# Fitting a nanobody to the face of a bacterial Ig domain

The surface this nanobody covers is a stretch of β-strands, rich in hydrophobic side chains and bordered by more polar loops. It belongs to an Ig domain-containing protein from the Rhizobium/Agrobacterium group.

Target sequence: MTPFAVTYGGNRFAWSTRESVLVMPDVAGGSGRYVYALATATPLPAGLSFNSATGVFSGHVQVAGDFQFSILVWDSATGAMTTAVARIVVVK

Starting nanobody: EVQLVESGGGLVQAGESLRLSCAASGSLENAFFLGWYRQPPGKQREGVAAILGRHRKDYAESVKGRFAISKANAKNTVYLQMNSLRPEDTAVYYCKVYIDGVSYWGQGTQVTVSS

The two are predicted to dock like this:
């Protein structure tokens, strides 16, 4: 199976409770056909959404916090699987 | 540690159906990946079908519309329903689960489809 890599490290490190969050994955390698899933029991804070087709976190998070999520990514063309971590820091 | 045992493979003719089972020794409720892979003779292992994030199903293009993945959490079992089988589906079929940061594999079950 062809390896690929996913990272969320290219996003802003902190967000305000007064703005909308946009946190996106960077992908290297693979077929370009990926499916994303949250691989954590940690609930999303109110106002934050996750798109399983794009891997994008978005929304308006009104509670300050340091949120960390594990994401599983599957390349449906090859069956390769990898994981990534997204850290989203929200401050007042 | 989770052990996985595949069953339901065998020899069938093209156009027939088989149902594979993958029994887990532990709970699958917190498995964020459940998948079927296959290794055709002389080829690399490839993905066939997956359940991601407990509910999202995805399939290799070559099996869409013919194969269906499902699970029964009460039985700790993952299934692969294989319909309209073709000779090119001949392979050893493996199940994979991802639980608590660890991937587990079964030992495989042979599926042979004759023309």

The structures here are computer models, and every effect on binding is a prediction, not a measurement. Each variant is built on and compared with the template, the best design so far. Replacements are always in the binder, and the residues they touch are the target's. Numbering runs sequentially along each chain, without an antibody scheme.

## 1. Position 32

Asparagine goes in place of Phe32, a CDR1 residue resting on the target's Ala39 and Thr40. The result is a large predicted loss. No reliable binding pose emerges, perhaps because asparagine gives up the ring's contact without supplying a substitute.

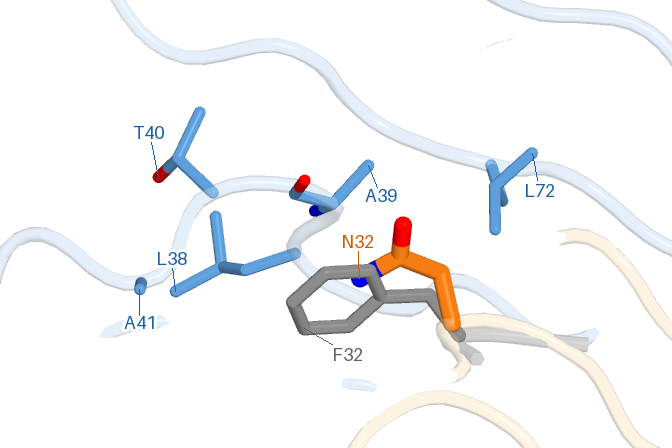
Asparagine in place of Phe32 near target Ala39 and Thr40, with the old side chain gray, the new one orange and target residues blue. Dashes in these pictures mark polar contacts in a single prediction; some don't hold up in repeat predictions, and the text doesn't count them.

## 2. Position 52

In CDR2, Leu52 lies against target Leu72 and Trp74. With isoleucine in its place, the variant comes out behind in the prediction. Ile52 touches Val35, Ala37 and Trp74 but misses Leu72, and binder Arg56 stops packing against target Ser52. The two side chains are the same size, so branching close to the backbone may be the problem.

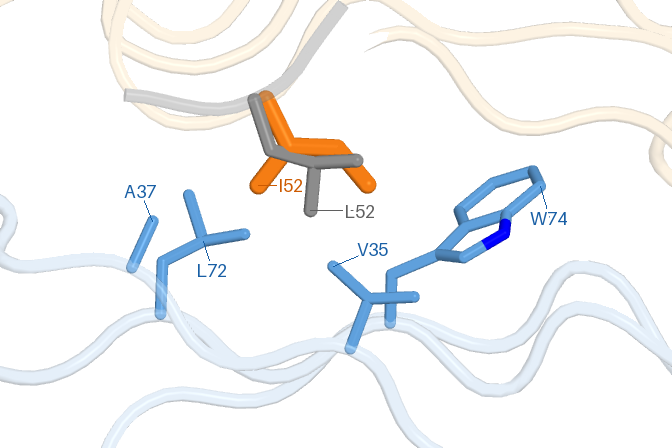
Isoleucine in place of Leu52, with target Val35, Ala37, Leu72 and Trp74.

## 3. Position 58

Asp58, also in CDR2, touches target Val35 and Trp74 and hydrogen-bonds to Ser76. Valine in its place is predicted to impair binding. The nonpolar contacts survive, but the hydrogen bond goes, and binder Tyr37 and Arg56 both lose packing. Valine's fork may nudge the interface out of position.

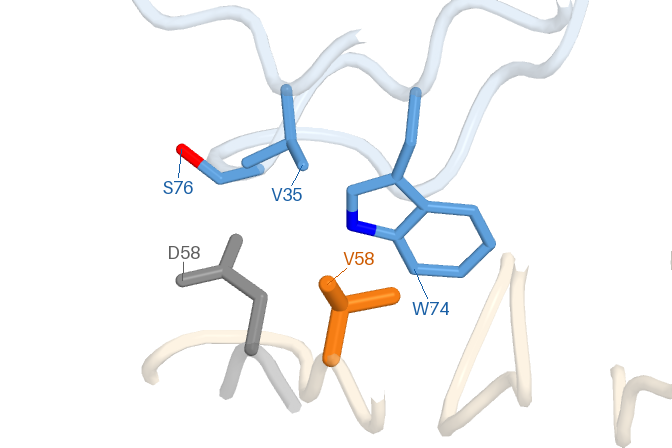
Valine in place of Asp58, with target Val35, Trp74 and Ser76.

## 4. Positions 33 and 96

This variant has lysine in place of Phe33, which covers target Leu72, Trp74 and Met81, and phenylalanine in place of Lys96, which meets Met81. It is far inferior by the score and has no dependable pose. A charge on that greasy patch is a plausible cause, though either replacement could be responsible.

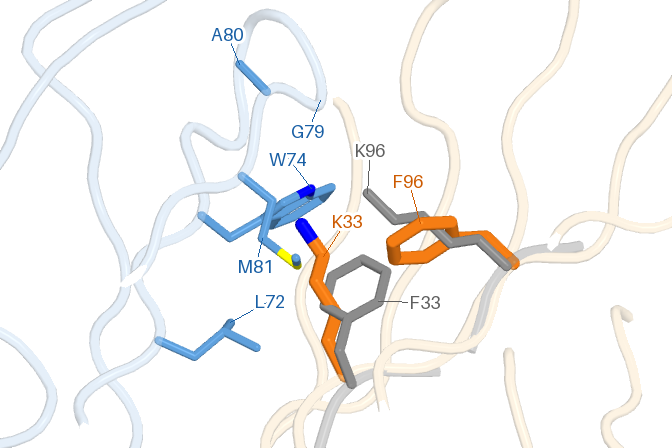
Lysine at 33 and phenylalanine at 96, overlaid on the template's pose near target Leu72, Trp74 and Met81.

## 5. Position 58

Alanine goes in place of Asp58, the neighbor of target Val35, Trp74 and Ser76. This brings a predicted gain, and the variant becomes the template. Ala58 keeps both nonpolar contacts, while binder Leu52 now reaches target Ala37. A methyl group probably fits here without valine's bulk or the cost of shielding a charge from water, making the hydrogen bond expendable.

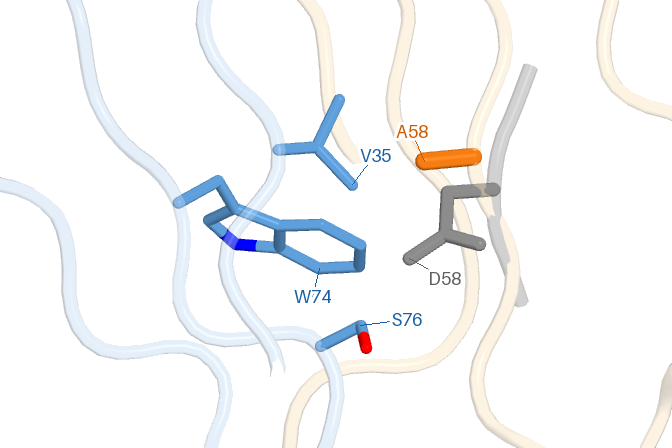
Alanine in place of Asp58, with target Val35, Trp74 and Ser76.

## 6. Positions 33 and 52

Isoleucine stands in place of Phe33, which sits on target Trp74 and Met81, and phenylalanine in place of Leu52, which touches Val35, Ala37, Leu72 and Trp74. The pair comes out far behind in the prediction, with no convincing pose. Both positions remain hydrophobic, which points to shape as the difficulty.

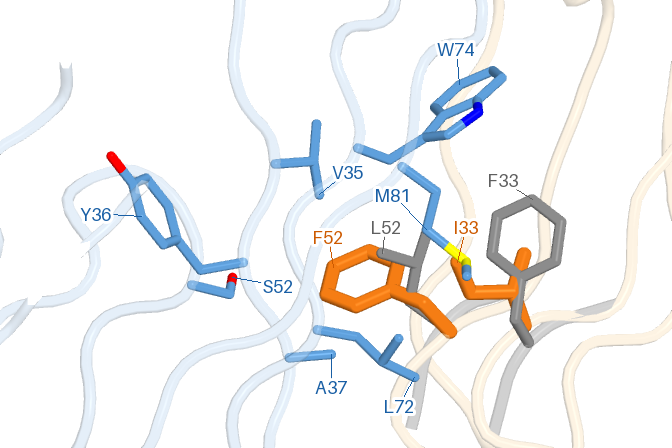
Isoleucine at 33 and phenylalanine at 52, overlaid on the template's pose near target Ala37, Leu72, Trp74 and Met81.

## 7. Position 103

Ser103 in CDR3 only grazes target Met81. Aspartate in its place leaves predicted binding about the same, so the template keeps serine. Asp103 is equally peripheral, and its charge can presumably stay in water.

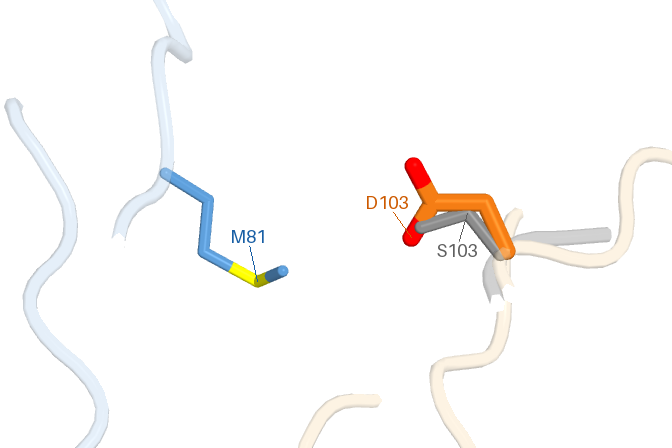
Aspartate in place of Ser103, beside target Met81.

## 8. Positions 52 and 98

Here methionine is in place of Leu52, on the patch around target Trp74, and arginine in place of CDR3's Tyr98, which lies across Leu72, Met81 and Thr83. A large predicted loss follows, and the pose becomes uncertain. Trading two fitted side chains for flexible ones may loosen the complex, but their effects cannot be separated.

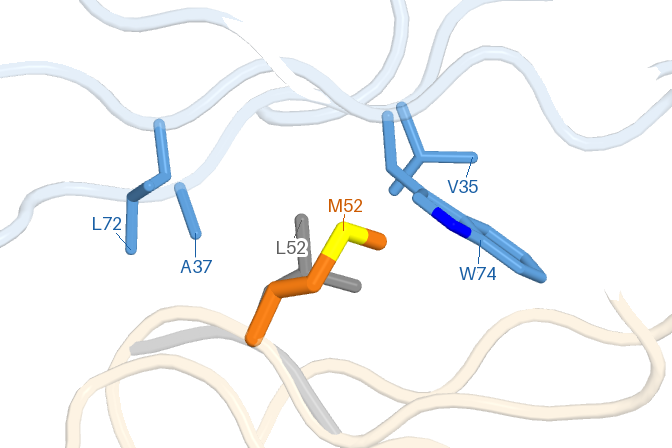
Methionine in place of Leu52, overlaid on the template's pose near target Val35, Ala37, Leu72 and Trp74.

## 9. Position 56

CDR2's Arg56 leans on target Ser52 and hydrogen-bonds to it. Valine in its place is predicted to improve binding and joins Ala58 in the template. Val56 gives up the hydrogen bond but touches both Ser52 and Ala37. A compact nonpolar group likely suits this spot better than a long, mobile, charged one.

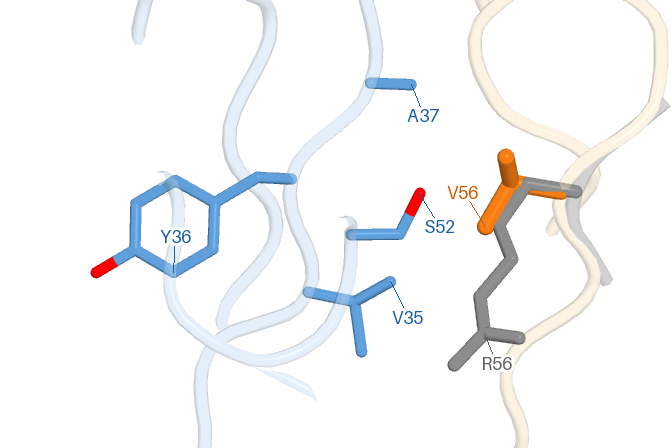
Valine in place of Arg56, with target Ala37 and Ser52.

## 10. Positions 58 and 59

Valine goes in place of Ala58, against target Val35 and Trp74, and serine in place of Tyr59, which just brushes Trp74 and Ser76. By the score, the variant is much inferior. Local contacts hold and new ones appear elsewhere, but binder Tyr37 loses its hydrogen bonds to Trp74 and the Gly79 backbone, along with its packing on Gly79. Valine at 58 disturbed that tyrosine before, although Ser59 may contribute.

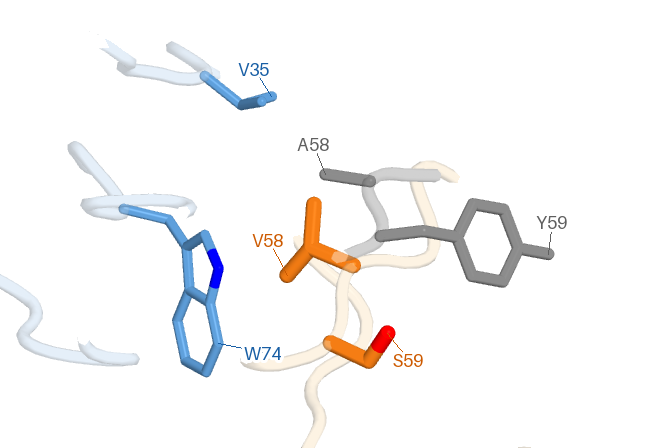
Valine at 58 and serine at 59, with target Val35 and Trp74.

## 11. Positions 53 and 98

This variant puts valine in place of Gly53, at the fringe of target Ala37 and Leu38, and leucine in place of Tyr98, which covers Leu72 and Met81. Together they are predicted to impair binding. Val53 gains contact with Ala37, Leu38, Ala39 and Leu72, but Leu98 hardly reaches Met81, and binder Phe32 and Val56 slip off Thr40 and Ser52. These losses may outweigh the added packing.

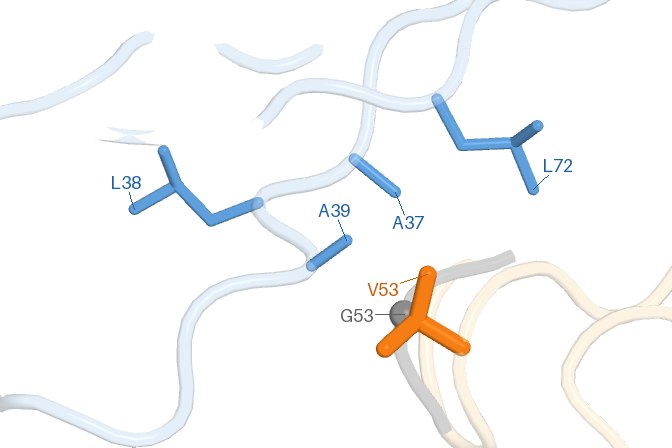
Valine in place of Gly53, with target Ala37, Leu38, Ala39 and Leu72.

## 12. Position 52

Phenylalanine alone goes in place of Leu52, which nestles among target Ala37, Leu72 and Trp74. The predicted loss is large, with no trustworthy pose. The rigid ring is probably too bulky, and this replacement could by itself account for variant 6.

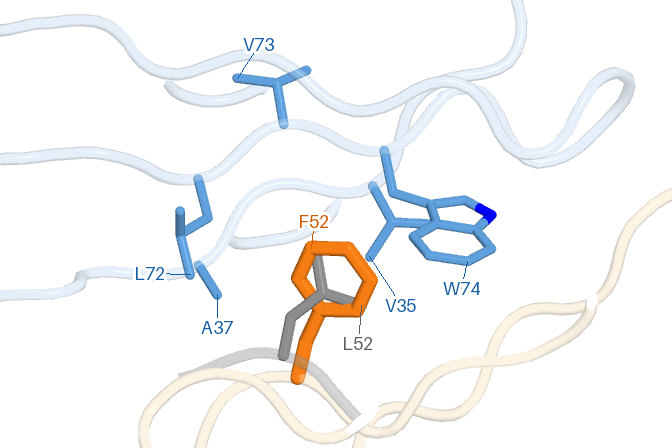
Phenylalanine in place of Leu52, with target Ala37, Leu72 and Trp74.

## 13. Positions 32 and 98

Proline is in place of Phe32, next to target Ala39 and Thr40, and arginine in place of Tyr98, over Leu72 and Met81. The variant comes out behind in the prediction. Pro32 makes only glancing contact, Arg98 keeps just Met81, and binder Leu52 loses Ala37. Thinner coverage of the target is the likely cost.

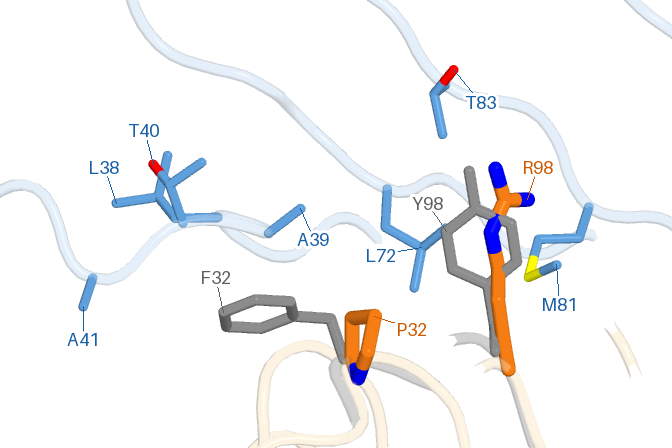
Proline at 32 and arginine at 98, with target Ala39, Thr40, Leu72 and Met81.

## 14. Position 52

Arginine in place of Leu52, amid target Ala37, Leu72 and Trp74, is predicted to impair binding severely. The model finds no secure pose, probably because this nonpolar site offers neither room nor a partner for a long, charged side chain.

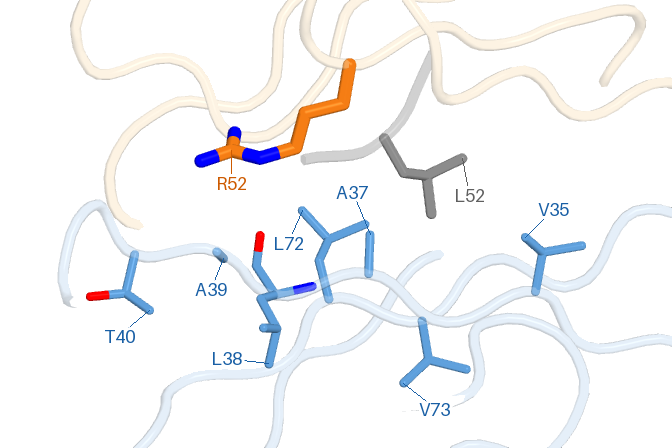
Arginine in place of Leu52, overlaid on the template's pose near target Val35, Ala37 and Leu72.

## 15. Positions 59 and 98

Glutamate goes in place of Tyr59, marginally in touch with target Trp74 and Ser76, and threonine in place of Tyr98, on Leu72 and Met81. The combination falls far behind in the prediction. Glu59 stays marginal, Thr98 only skims Met81, and binder Glu61 loses a salt bridge to target Arg33. Threonine seems too short to stand in for the ring, though glutamate may share the blame.

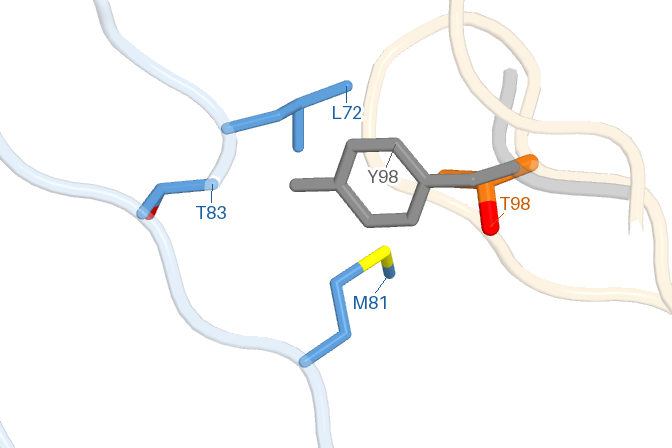
Threonine in place of Tyr98, with target Leu72, Met81 and Thr83.

## 16. Positions 58 and 103

Aspartate returns in place of Ala58, beside target Val35 and Trp74, with asparagine in place of Ser103, at the edge of Met81. This variant is inferior by the score. The hydrogen bond to Ser76 comes back, but a backbone bond between binder Gly47 and target Thr78 disappears. Asn103 makes little contact, so aspartate is the likelier cause, consistent with variant 5.

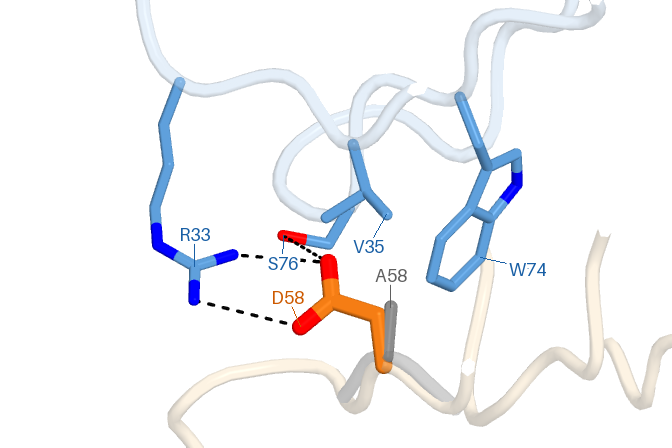
Aspartate in place of Ala58, with target Val35, Trp74 and Ser76.

## 17. Positions 50 and 56

Phenylalanine sits in place of Ala50, which faces target Trp74, and alanine in place of Val56, which meets Ala37 and Ser52. The outcome is a heavy predicted loss, without a credible pose. The ring may collide with Trp74, while the smaller residue at 56 may sacrifice packing.

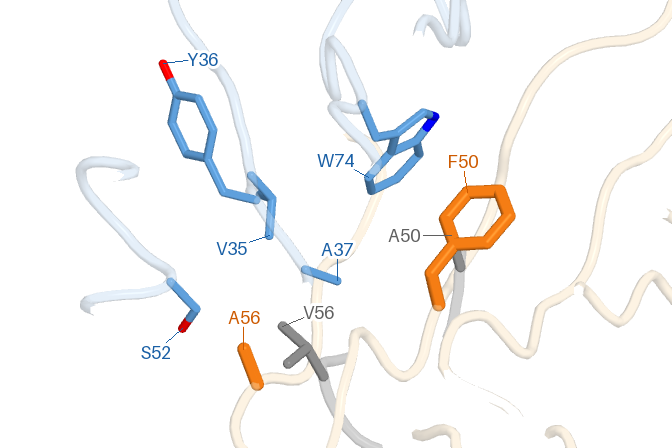
Phenylalanine at 50 and alanine at 56, overlaid on the template's pose near target Ala37, Ser52 and Trp74.

## 18. Position 56

Isoleucine goes in place of Val56, against target Ala37 and Ser52. The prediction is essentially unchanged, and valine stays. Ile56 has the same partners, and binder Lys96 gains contact with Met81. The extra carbon appears to fit without adding much.

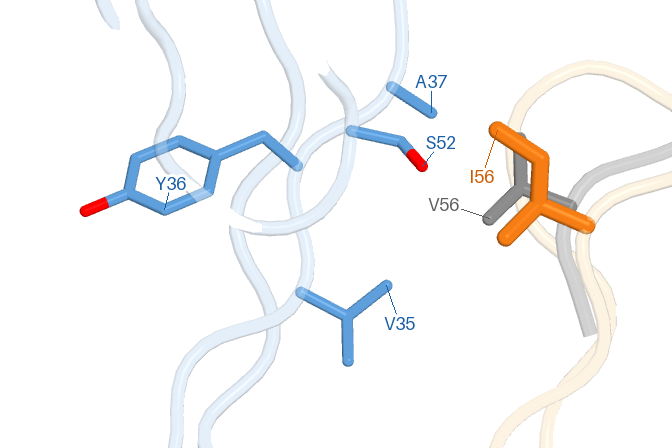
Isoleucine in place of Val56, with target Ala37 and Ser52.

## 19. Positions 29 and 32

In CDR1, alanine goes in place of Glu29, which has no lasting target contact, and aspartate in place of Phe32, on target Ala39 and Thr40. The variant is superior by the score, and both replacements are kept. Asp32 touches Ala39 and Leu72 and hydrogen-bonds to the Thr40 backbone. The backbone of binder Ala31 also bonds to Thr40, which Ala29 merely brushes.

These bonds may make up for the lost ring. Asparagine at 32 fared very differently, but in an earlier template that still had Glu29, so neither replacement can take sole credit.

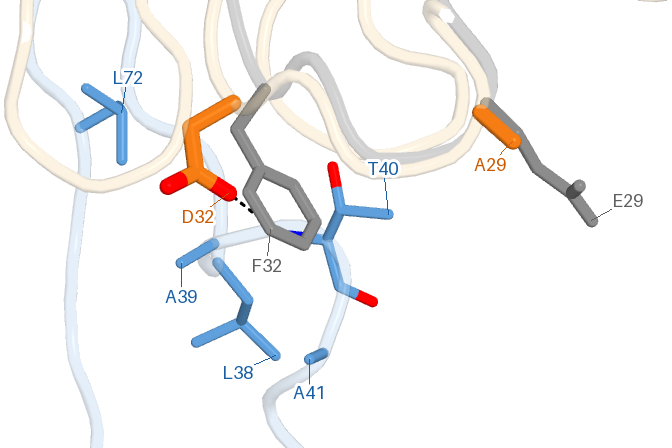
Alanine at 29 and aspartate at 32, with target Ala39, Thr40 and Leu72.

## What this target wants

The best design is variant 19, carrying Ala29, Asp32, Val56 and Ala58. It has a confidently modeled interface and a large predicted gain over the start.

Final nanobody: EVQLVESGGGLVQAGESLRLSCAASGSLANADFLGWYRQPPGKQREGVAAILGRHVKAYAESVKGRFAISKANAKNTVYLQMNSLRPEDTAVYYCKVYIDGVSYWGQGTQVTVSS

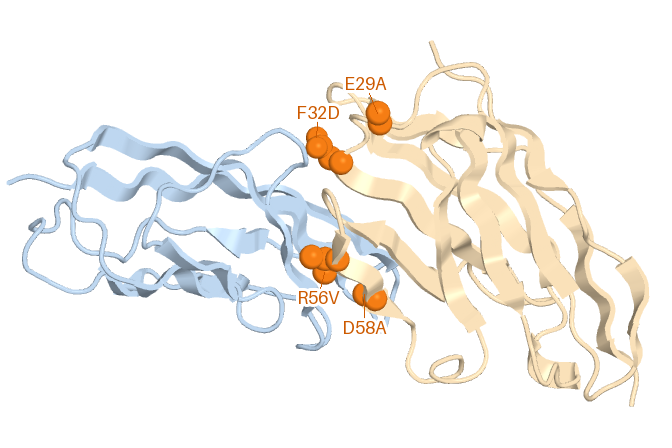
The final complex, with the target pale blue, the binder pale orange and side chains changed from the start as orange spheres.

The predictions favor a closely fitted hydrophobic center over the target's Val35, Ala37, Leu72, Trp74 and Met81. Leucine is preferred at binder position 52, where isoleucine, phenylalanine and arginine each lose ground alone. Alanine suits 58, and valine or isoleucine suits 56. Phe33, Ala50 and Tyr98 look worth keeping, although they were only replaced in pairs with other residues.

Around that center, the models favor hydrogen bonds: binder Tyr37 to target Trp74 and Gly79, binder Gly47 to Thr78, and binder Ala31, Asp32 and Arg54 to Thr40. Asp32 is supported only alongside Ala29, while peripheral position 103 tolerates a charge.

The predictions argue against extra bulk or charge in the center, shortening the side chain at 98, and keeping a large polar residue at 56 or 58 just for its hydrogen bond.